Designing an antibody Fv against pyridoxamine 5'-phosphate oxidase

The target is pyridoxamine 5'-phosphate oxidase from Actinomycetota, its residues written without a prefix: MSIPVSVVDVPTRLEEYGTAAFLVTVSPDGTPKVVHVAVVWEAGAATFRCAPGSGTLRNLGGVTRATDGPDATAGSGAGLGPATLIFPGPDVDTHSWLVDTTGQVHPDDPELALLAYESGVLHRPASGEQVHC

The starting Fv has heavy (H:) and light (L:) chains, each numbered sequentially: VH: DVQLQESGPSLVKPSQTLSLTCSVTGDSFTFLFWSWIRKFPGNRLEYMGYVDFSGSTYYNPSLKSRISITRDTSKNQYYLDLNSVTTEDTATYYCANINTPYWGQGTLVTVSA VL: DIVLTQSPATLSVTPGNSVSLSCRASQSVSEFLHWYQQKSHESPRLLIKFASDRVSGIPSRFSGSGSGTDFTLSINSVETEDFGMYFCQQFKSSPTTFGGGTKLEIK

In silico complex, binder last:
Amino acid sequence: MSIPVSVVDVPTRLEEYGTAAFLVTVSPDGTPKVVHVAVVWEAGAATFRCAPGSGTLRNLGGVTRATDGPDATAGSGAGLGPATLIFPGPDVDTHSWLVDTTGQVHPDDPELALLAYESGVLHRPASGEQVHC
Amino acid sequence: DVQLQESGPSLVKPSQTLSLTCSVTGDSFTFLFWSWIRKFPGNRLEYMGYVDFSGSTYYNPSLKSRISITRDTSKNQYYLDLNSVTTEDTATYYCANINTPYWGQGTLVTVSA
Amino acid sequence: DIVLTQSPATLSVTPGNSVSLSCRASQSVSEFLHWYQQKSHESPRLLIKFASDRVSGIPSRFSGSGSGTDFTLSINSVETEDFGMYFCQQFKSSPTTFGGGTKLEIK
Repeated sequence: MSIPVSVVDVPTRLEEYGTAAFLVTVSPDGTPKVVHVAVVWEAGAATFRCAPGSGTLRNLGGVTRATDGPDATAGSGAGLGPATLIFPGPDVDTHSWLVDTTGQVHPDDPELALLAYESGVLHRPASGEQVHC
Repeated sequence: DVQLQESGPSLVKPSQTLSLTCSVTGDSFTFLFWSWIRKFPGNRLEYMGYVDFSGSTYYNPSLKSRISITRDTSKNQYYLDLNSVTTEDTATYYCANINTPYWGQGTLVTVSA
Repeated sequence: DIVLTQSPATLSVTPGNSVSLSCRASQSVSEFLHWYQQKSHESPRLLIKFASDRVSGIPSRFSGSGSGTDFTLSINSVETEDFGMYFCQQFKSSPTTFGGGTKLEIK
């Protein structure tokens, strides 16, 4: 089940989950990329800051939450989806903290990403449901 | 889609302040940096600076202390003030989110006595 | 400031032929270089980010290559809508700077 996490609760959740997270971005062709990052919270800006590496930075492009189109062009929002941070819980019975963001490469440091907080939830696997792999 | 649109006077006299507005529509609340760029006659582009989500600014040293970039998030607008203009400030001014596809259409400002 | 020198200043080409546009940086900018197209009375259009990554929706005839100080924008089989100005931009060091541009025109 999902429990909303507002921006004011972020410092509390960082104490609970730590500052290491998986960051998911999506390339223009829809391919997800996942990296492990350390984040710093900038409370006055409601943003996370991290240095995720070149593949992830290339997926960010000064992104807004753009509407994807079949023939996205320059200036149309390019179909870049939100960047998602995952702060995993320690086991299957605890919640993981999922954060949707919009990311941009820092204009003064191209190896630095800024991830604007959009929404957050605490989420765990549904009880009583079986998953066969 | 996000749209950026510049507005303001097209003619400014030397020694006055050039003041422009950028209006942003669409899903603009996620922009972290709001920038101004200008293109001079002869096609030279100059990055002027930005204001960020926290109200902090960066200004190109070439503009010294003449530049001020501010924002009004309640109106979804950003502003450029360039003080003490000369004819050398004649250019097309763009608002943009630098390093992204999002640019305004540009507005020509002529500085002339 | 990092100076970007674009060459040639003007490039005349018959539609259907291929061209390469050069951008040279005064010091290494690694891969932190963008390419833009600007047609008359329009704003710049981002074509290539990070030296080689084509922006979604840009035709596959556009490609970028290079790193460090030497960068190339290639256009295979130029089409009539491709004529206009092309600019490179470095974002390695503040302030961000642009090249002087290459005008691509019909021969």

Every structure and binding outcome here comes from computation rather than measurement.

1. Q: In the starting design, our first reference, H:Leu32 rests against Gln104, Leu114 and Ala116, with a backbone hydrogen bond to Gln104, while H:Phe33 covers Pro107 and Leu114. What do H:Leu32Gly and H:Phe33Trp do together?
A: Predicted affinity decreases sharply, and the complex cannot be modelled reliably. Glycine removes a hydrophobic side chain and tryptophan may crowd its neighbors, so either mutation could be responsible.

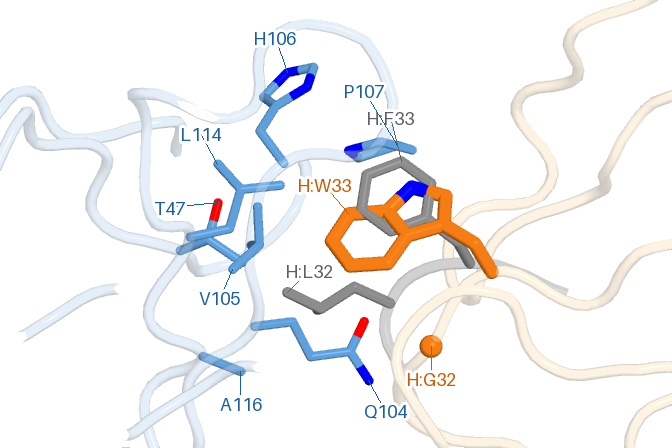
H:Leu32Gly and H:Phe33Trp near Gln104, Pro107 and Leu114, with old side chains gray, new ones orange and target residues blue. Dashes in these pictures mark polar contacts in a single prediction; the text goes by what most predictions agree on, which may be fewer bonds.

2. Q: L:Ser56 only grazes Pro28, Thr73 and Ala74, whereas L:Phe91 sits against Pro110. How does L:Ser56Asp fare alongside L:Phe91Leu?
A: The pair is computed to be strongly unfavorable. No convincing binding mode emerges, leaving it unclear whether the added charge, the lost ring or both are to blame.

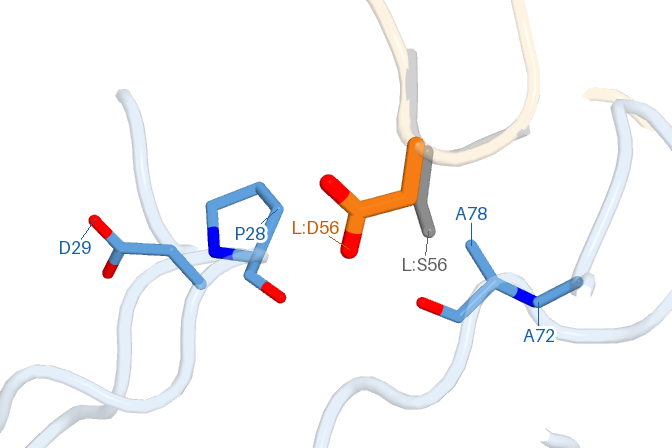
L:Ser56Asp, overlaid on the reference pose, near Pro28, Asp29, Ala72 and Ala78.

3. Q: L:Phe32, in CDR-L1, lies against Pro110 and Glu111. What follows from L:Phe32Arg?
A: Predicted affinity is much lower, and the Fv's placement becomes uncertain. Although arginine could in principle pair with Glu111, this spot seems to need a nonpolar face against the proline ring.

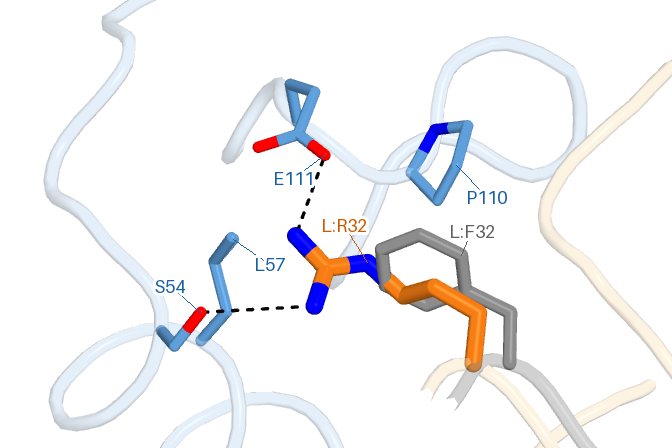
L:Phe32Arg near Leu57, Pro110 and Glu111.

4. Q: The framework residue L:Lys49 donates a hydrogen bond to the backbone of Arg58. What does L:Lys49Arg change?
A: Predicted affinity increases, and this variant becomes the reference. Arginine bonds to the backbones of both Arg58 and Leu60 and leans on Gly61. Its broad guanidinium group probably reaches neighboring carbonyls better than lysine's amine. Elsewhere, H:Phe33 gains contact with Gln104 and H:Leu32 leaves Ala116.

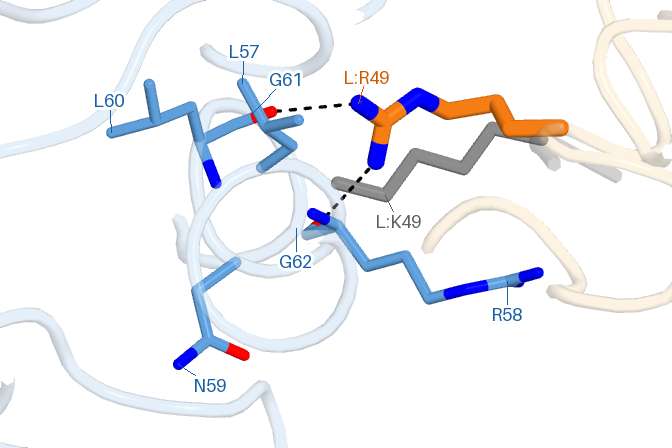
L:Lys49Arg beside Arg58, Leu60 and Gly61.

5. Q: H:Ile98, in CDR-H3, makes only glancing contact with Pro107. What is the effect of H:Ile98Asn?
A: The mutation is computed to be unfavorable. Asparagine settles against Pro107, but L:Arg49 loses contact with Gly61. A polar amide beside a nonpolar ring may shed water without gaining a hydrogen bond, so closer contact need not help.

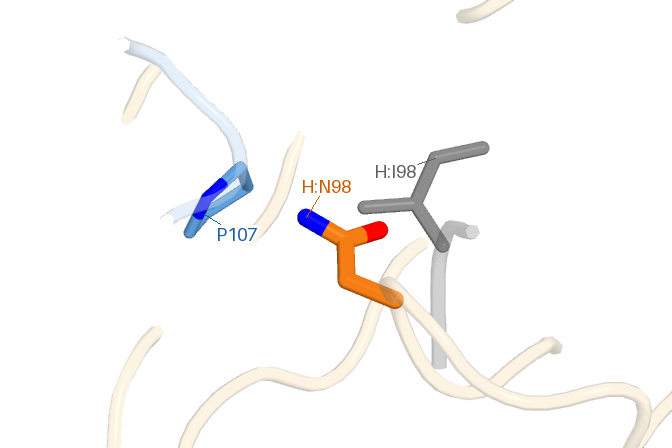
H:Ile98Asn next to Pro107.

6. Q: H:Pro101 touches Gly75 and Ala78, while L:Phe50 lies along Leu57 and Arg58 and bonds to Arg58 through its own backbone. What happens with H:Pro101Gly and L:Phe50Ser?
A: There is a large decrease in predicted affinity, with no dependable arrangement of the complex. A floppier CDR-H3 and lost aromatic packing are both plausible causes, and this step cannot separate them.

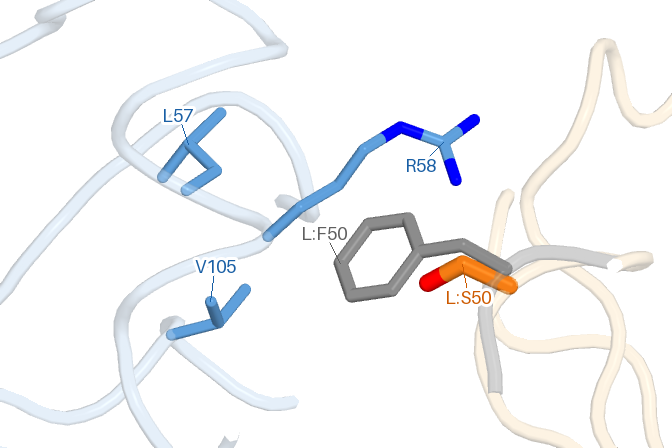
L:Phe50Ser, overlaid on the reference pose, with Leu57, Arg58 and Val105.

7. Q: H:Phe53, in CDR-H2, contacts Ala45, Thr47 and Leu114. How does the larger ring of H:Phe53Trp fare?
A: Predicted affinity is essentially unchanged, so the reference stays. The Fv shifts, and tryptophan touches Ala45 and hydrogen bonds to its backbone while giving up Thr47 and Leu114. The new bond may simply offset the lost packing.

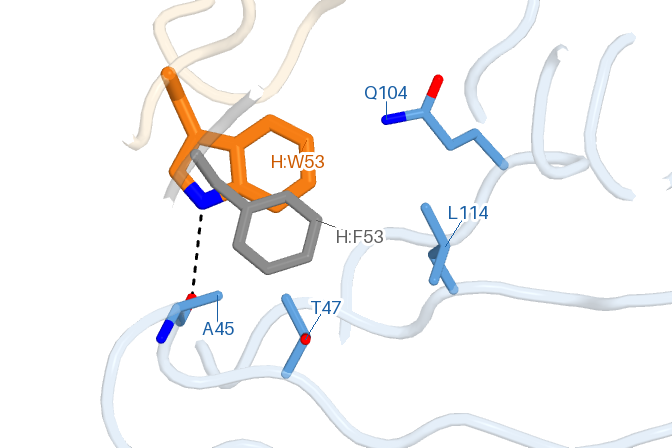
H:Phe53Trp near Ala45, Thr47 and Leu114.

8. Q: H:Phe29 rests on Leu80, and L:Phe91 on Pro110. What comes of combining H:Phe29Tyr with L:Phe91Leu?
A: Predicted affinity is far lower, and no trustworthy pose is found. Steps 2 and 8 share L:Phe91Leu, which casts suspicion on losing that ring, although the mutation is not isolated in either.

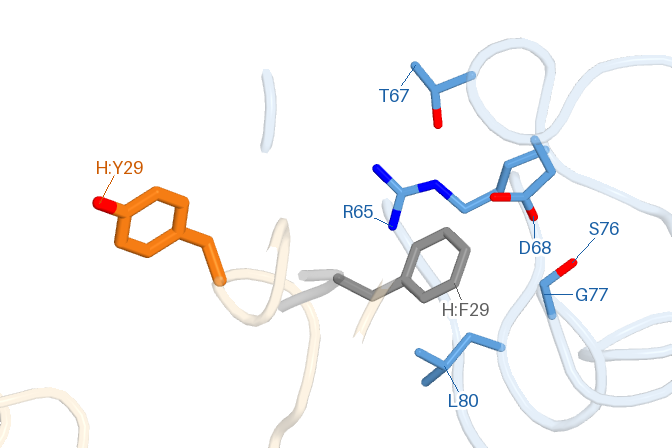
H:Phe29Tyr, overlaid on the reference pose, near Arg65, Gly77 and Leu80.

9. Q: H:Phe53 meets Ala45, Thr47 and Leu114, while H:Tyr58 scarcely reaches Asp108. What do H:Phe53Lys and H:Tyr58Lys do?
A: Together they are computed to be favorable, and both join the reference. H:Lys53 retains only the Ala45 contact, while H:Lys58 lies against Asp108 and forms a salt bridge with it. H:Thr30 also gains Thr102, and H:Leu32 gains Thr47 and Ala116. Charge pairing is an attractive explanation, but neither lysine can be credited alone.

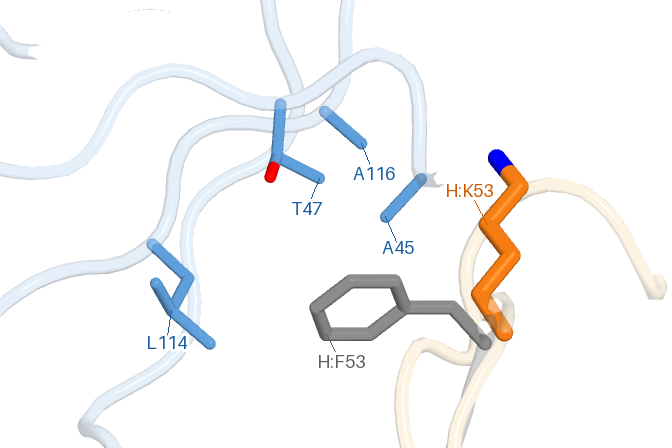
H:Phe53Lys near Ala45, Thr47, Leu114 and Ala116.

10. Q: H:Phe31 touches Leu80, and H:Tyr50 spans Pro107 and Asp108, hydrogen bonding to the latter. How does the design respond to H:Phe31Tyr with H:Tyr50Thr?
A: Its predicted affinity decreases. Neither new residue holds a consistent target contact, and Asp108 also loses its bonds to H:Lys58 and L:Ser94. H:Thr30 leaves Thr102, though L:Phe50 gains Val105. Threonine may be too short to support the network around Asp108, but the added hydroxyl of H:Tyr31 could also contribute.

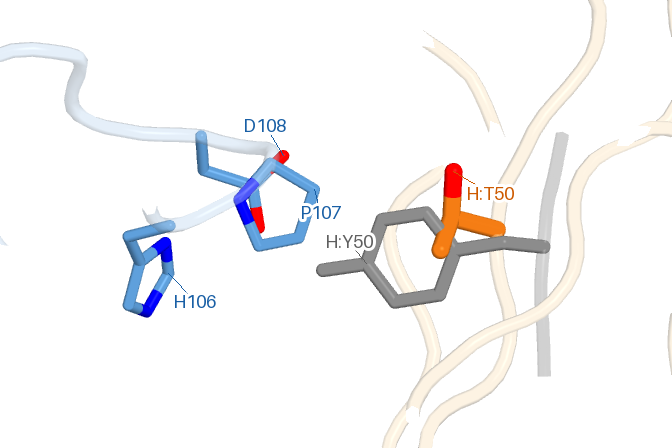
H:Tyr50Thr with His106, Pro107 and Asp108.

11. Q: L:Arg49 hydrogen bonds to the backbones of Arg58 and Leu60. What results from L:Arg49Phe?
A: Predicted affinity is lower. Phenylalanine leans on Arg58, and L:Phe50 picks up Val105, but the new ring cannot donate hydrogen bonds. Taken with step 4, this suggests that these backbone carbonyls favor a good donor.

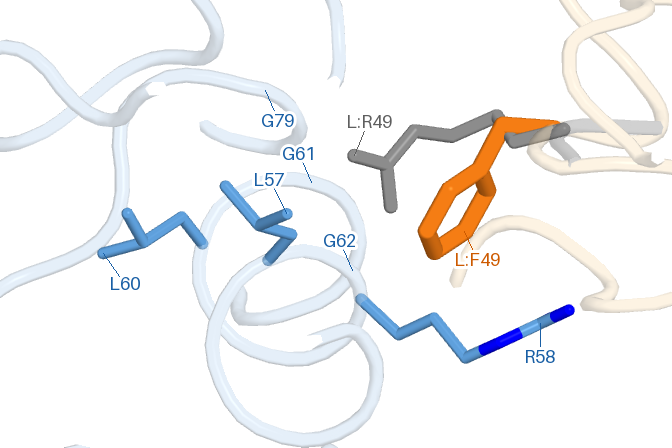
L:Arg49Phe beside Arg58, Leu60 and Gly61.

12. Q: H:Leu32 now contacts Thr47, Leu114 and Ala116, and L:Arg49 still bonds to Arg58 and Leu60. What if H:Leu32Pro accompanies L:Arg49Phe?
A: Predicted affinity holds about level, and neither mutation is kept. In a shifted pose, H:Pro32 touches Thr47, Gln104 and Leu114, and L:Phe49 sits on Gly61. L:Phe91 gains Val105, while H:Thr100 loses Gly79. Since L:Arg49Phe alone lowers predicted affinity, the proline appears to compensate, perhaps by reshaping CDR-H1.

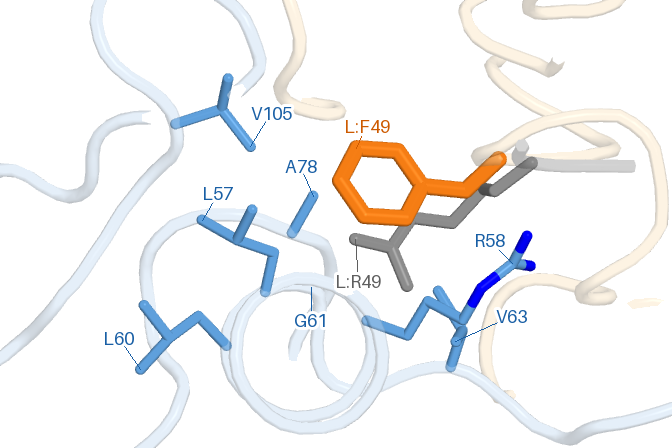
L:Arg49Phe near Arg58, Gly61, Val63 and Ala78.

13. Q: L:Ser94, in CDR-L3, hydrogen bonds to Asp108. What does L:Ser94Asn bring?
A: Predicted affinity hardly moves, and serine stays. Asparagine preserves the bond and adds packing against Asp108, but H:Asn97 loses a hydrogen bond to Gln104, possibly cancelling any benefit.

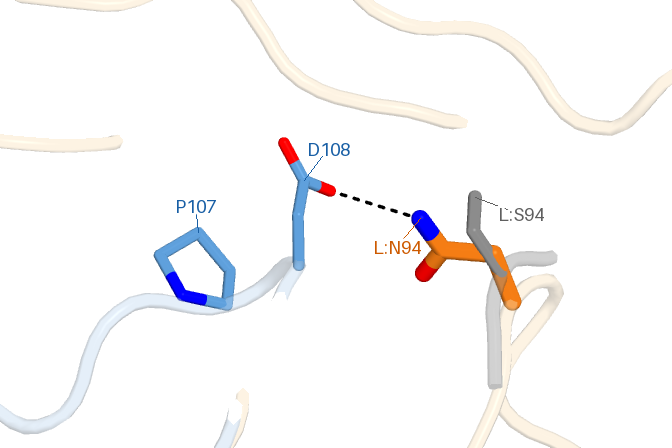
L:Ser94Asn beside Pro107 and Asp108.

14. Q: H:Tyr102, in CDR-H3, lies against Leu80 in the reference. How does H:Tyr102Asp turn out?
A: Predicted affinity is higher, making this the new reference. The pose adjusts, and aspartate forms a salt bridge with Arg65 and a hydrogen bond to Ser76. H:Phe29 gains Tyr117 and Glu118, and H:Thr30 replaces H:Phe31 against Leu80, while H:Leu32 leaves Ala116 and H:Phe33 leaves Gln104. A carboxylate likely suits this polar part of the loop, though the rearrangement may contribute too.

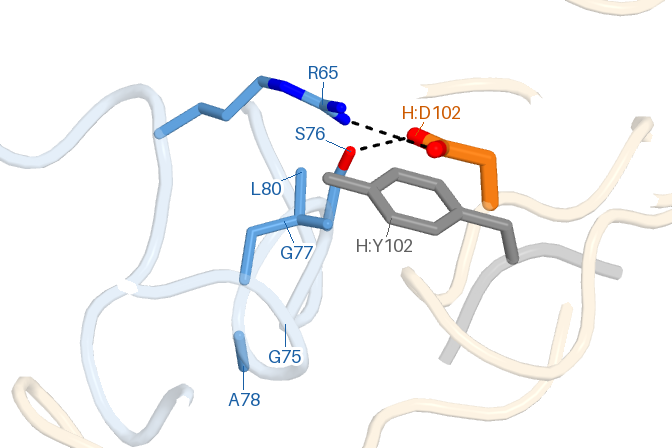
H:Tyr102Asp with Arg65, Ser76 and Leu80.

15. Q: L:Asp53, in CDR-L2, forms a salt bridge with Arg58. What happens with L:Asp53Ser?
A: The mutation is computed to be roughly neutral, and the reference stands. Serine hydrogen bonds to Arg58, and L:Phe50 gains Leu57. A polar partner may suffice here, perhaps because L:Glu31 also pairs with Arg58.

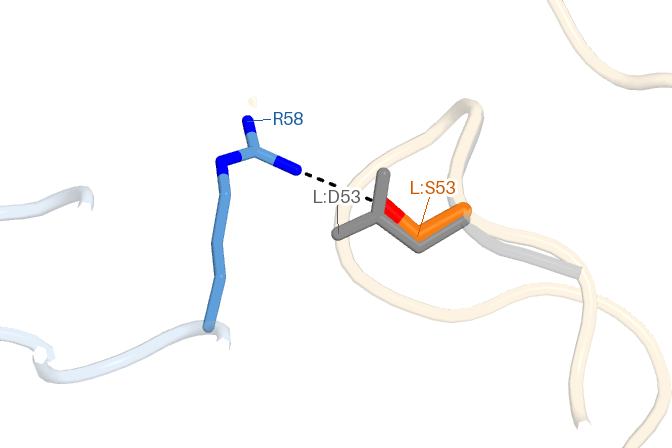
L:Asp53Ser next to Arg58.

The best design comes from step 14 and carries L:Lys49Arg, H:Phe53Lys, H:Tyr58Lys and H:Tyr102Asp, with a predicted affinity far higher than that of the start: VH: DVQLQESGPSLVKPSQTLSLTCSVTGDSFTFLFWSWIRKFPGNRLEYMGYVDKSGSTKYNPSLKSRISITRDTSKNQYYLDLNSVTTEDTATYYCANINTPDWGQGTLVTVSA VL: DIVLTQSPATLSVTPGNSVSLSCRASQSVSEFLHWYQQKSHESPRLLIRFASDRVSGIPSRFSGSGSGTDFTLSINSVETEDFGMYFCQQFKSSPTTFGGGTKLEIK

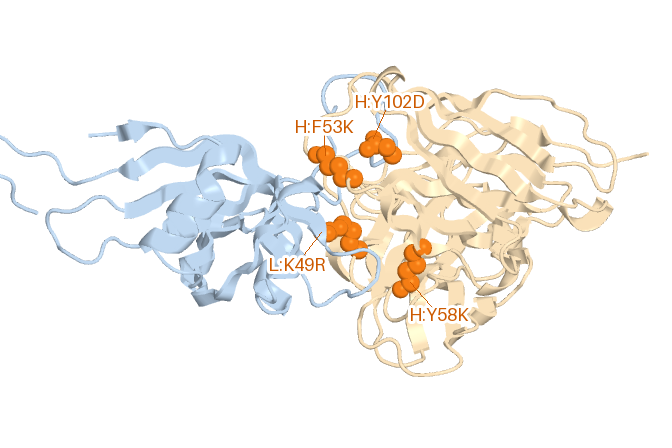
The final complex, with the target pale blue, the binder pale orange and side chains that differ from the start as orange spheres.

Against this target, the predictions favor charged and polar groups matched to particular partners. Asp108 is met by H:Lys58, H:Tyr50 and a small hydrogen bond donor at L:94. Arg65 suits an acidic residue at H:102, and Arg58 pairs with L:Glu31 and L:Asp53, although serine serves about as well at L:53. For the target backbone at Arg58, Leu60 and Ala78, arginine is the favored choice among those tried at framework position L:49.

The predictions also favor keeping aromatic rings against the target's prolines: H:Phe33 and H:Tyr50 on Pro107, and L:Phe32 and L:Phe91 on Pro110. Only L:Phe32 is tested alone, so the case for the others is less direct. H:Leu32 supplies nonpolar packing against Thr47 and Leu114, while H:53 tolerates varied side chains. In CDR-H3, H:Asn99 bonds to Gln104 and Val105, and H:Thr100 pairs backbone to backbone with Gly77 through Gly79, though neither is varied.

The changes to avoid, by these predictions, are arginine at L:32, asparagine at H:98 and phenylalanine on its own at L:49. Trimming the side chains at H:32, H:50, H:101, L:50 or L:91 also calls for caution, since the glycine, threonine, serine and leucine substitutions tried there all belong to pairs computed to be unfavorable.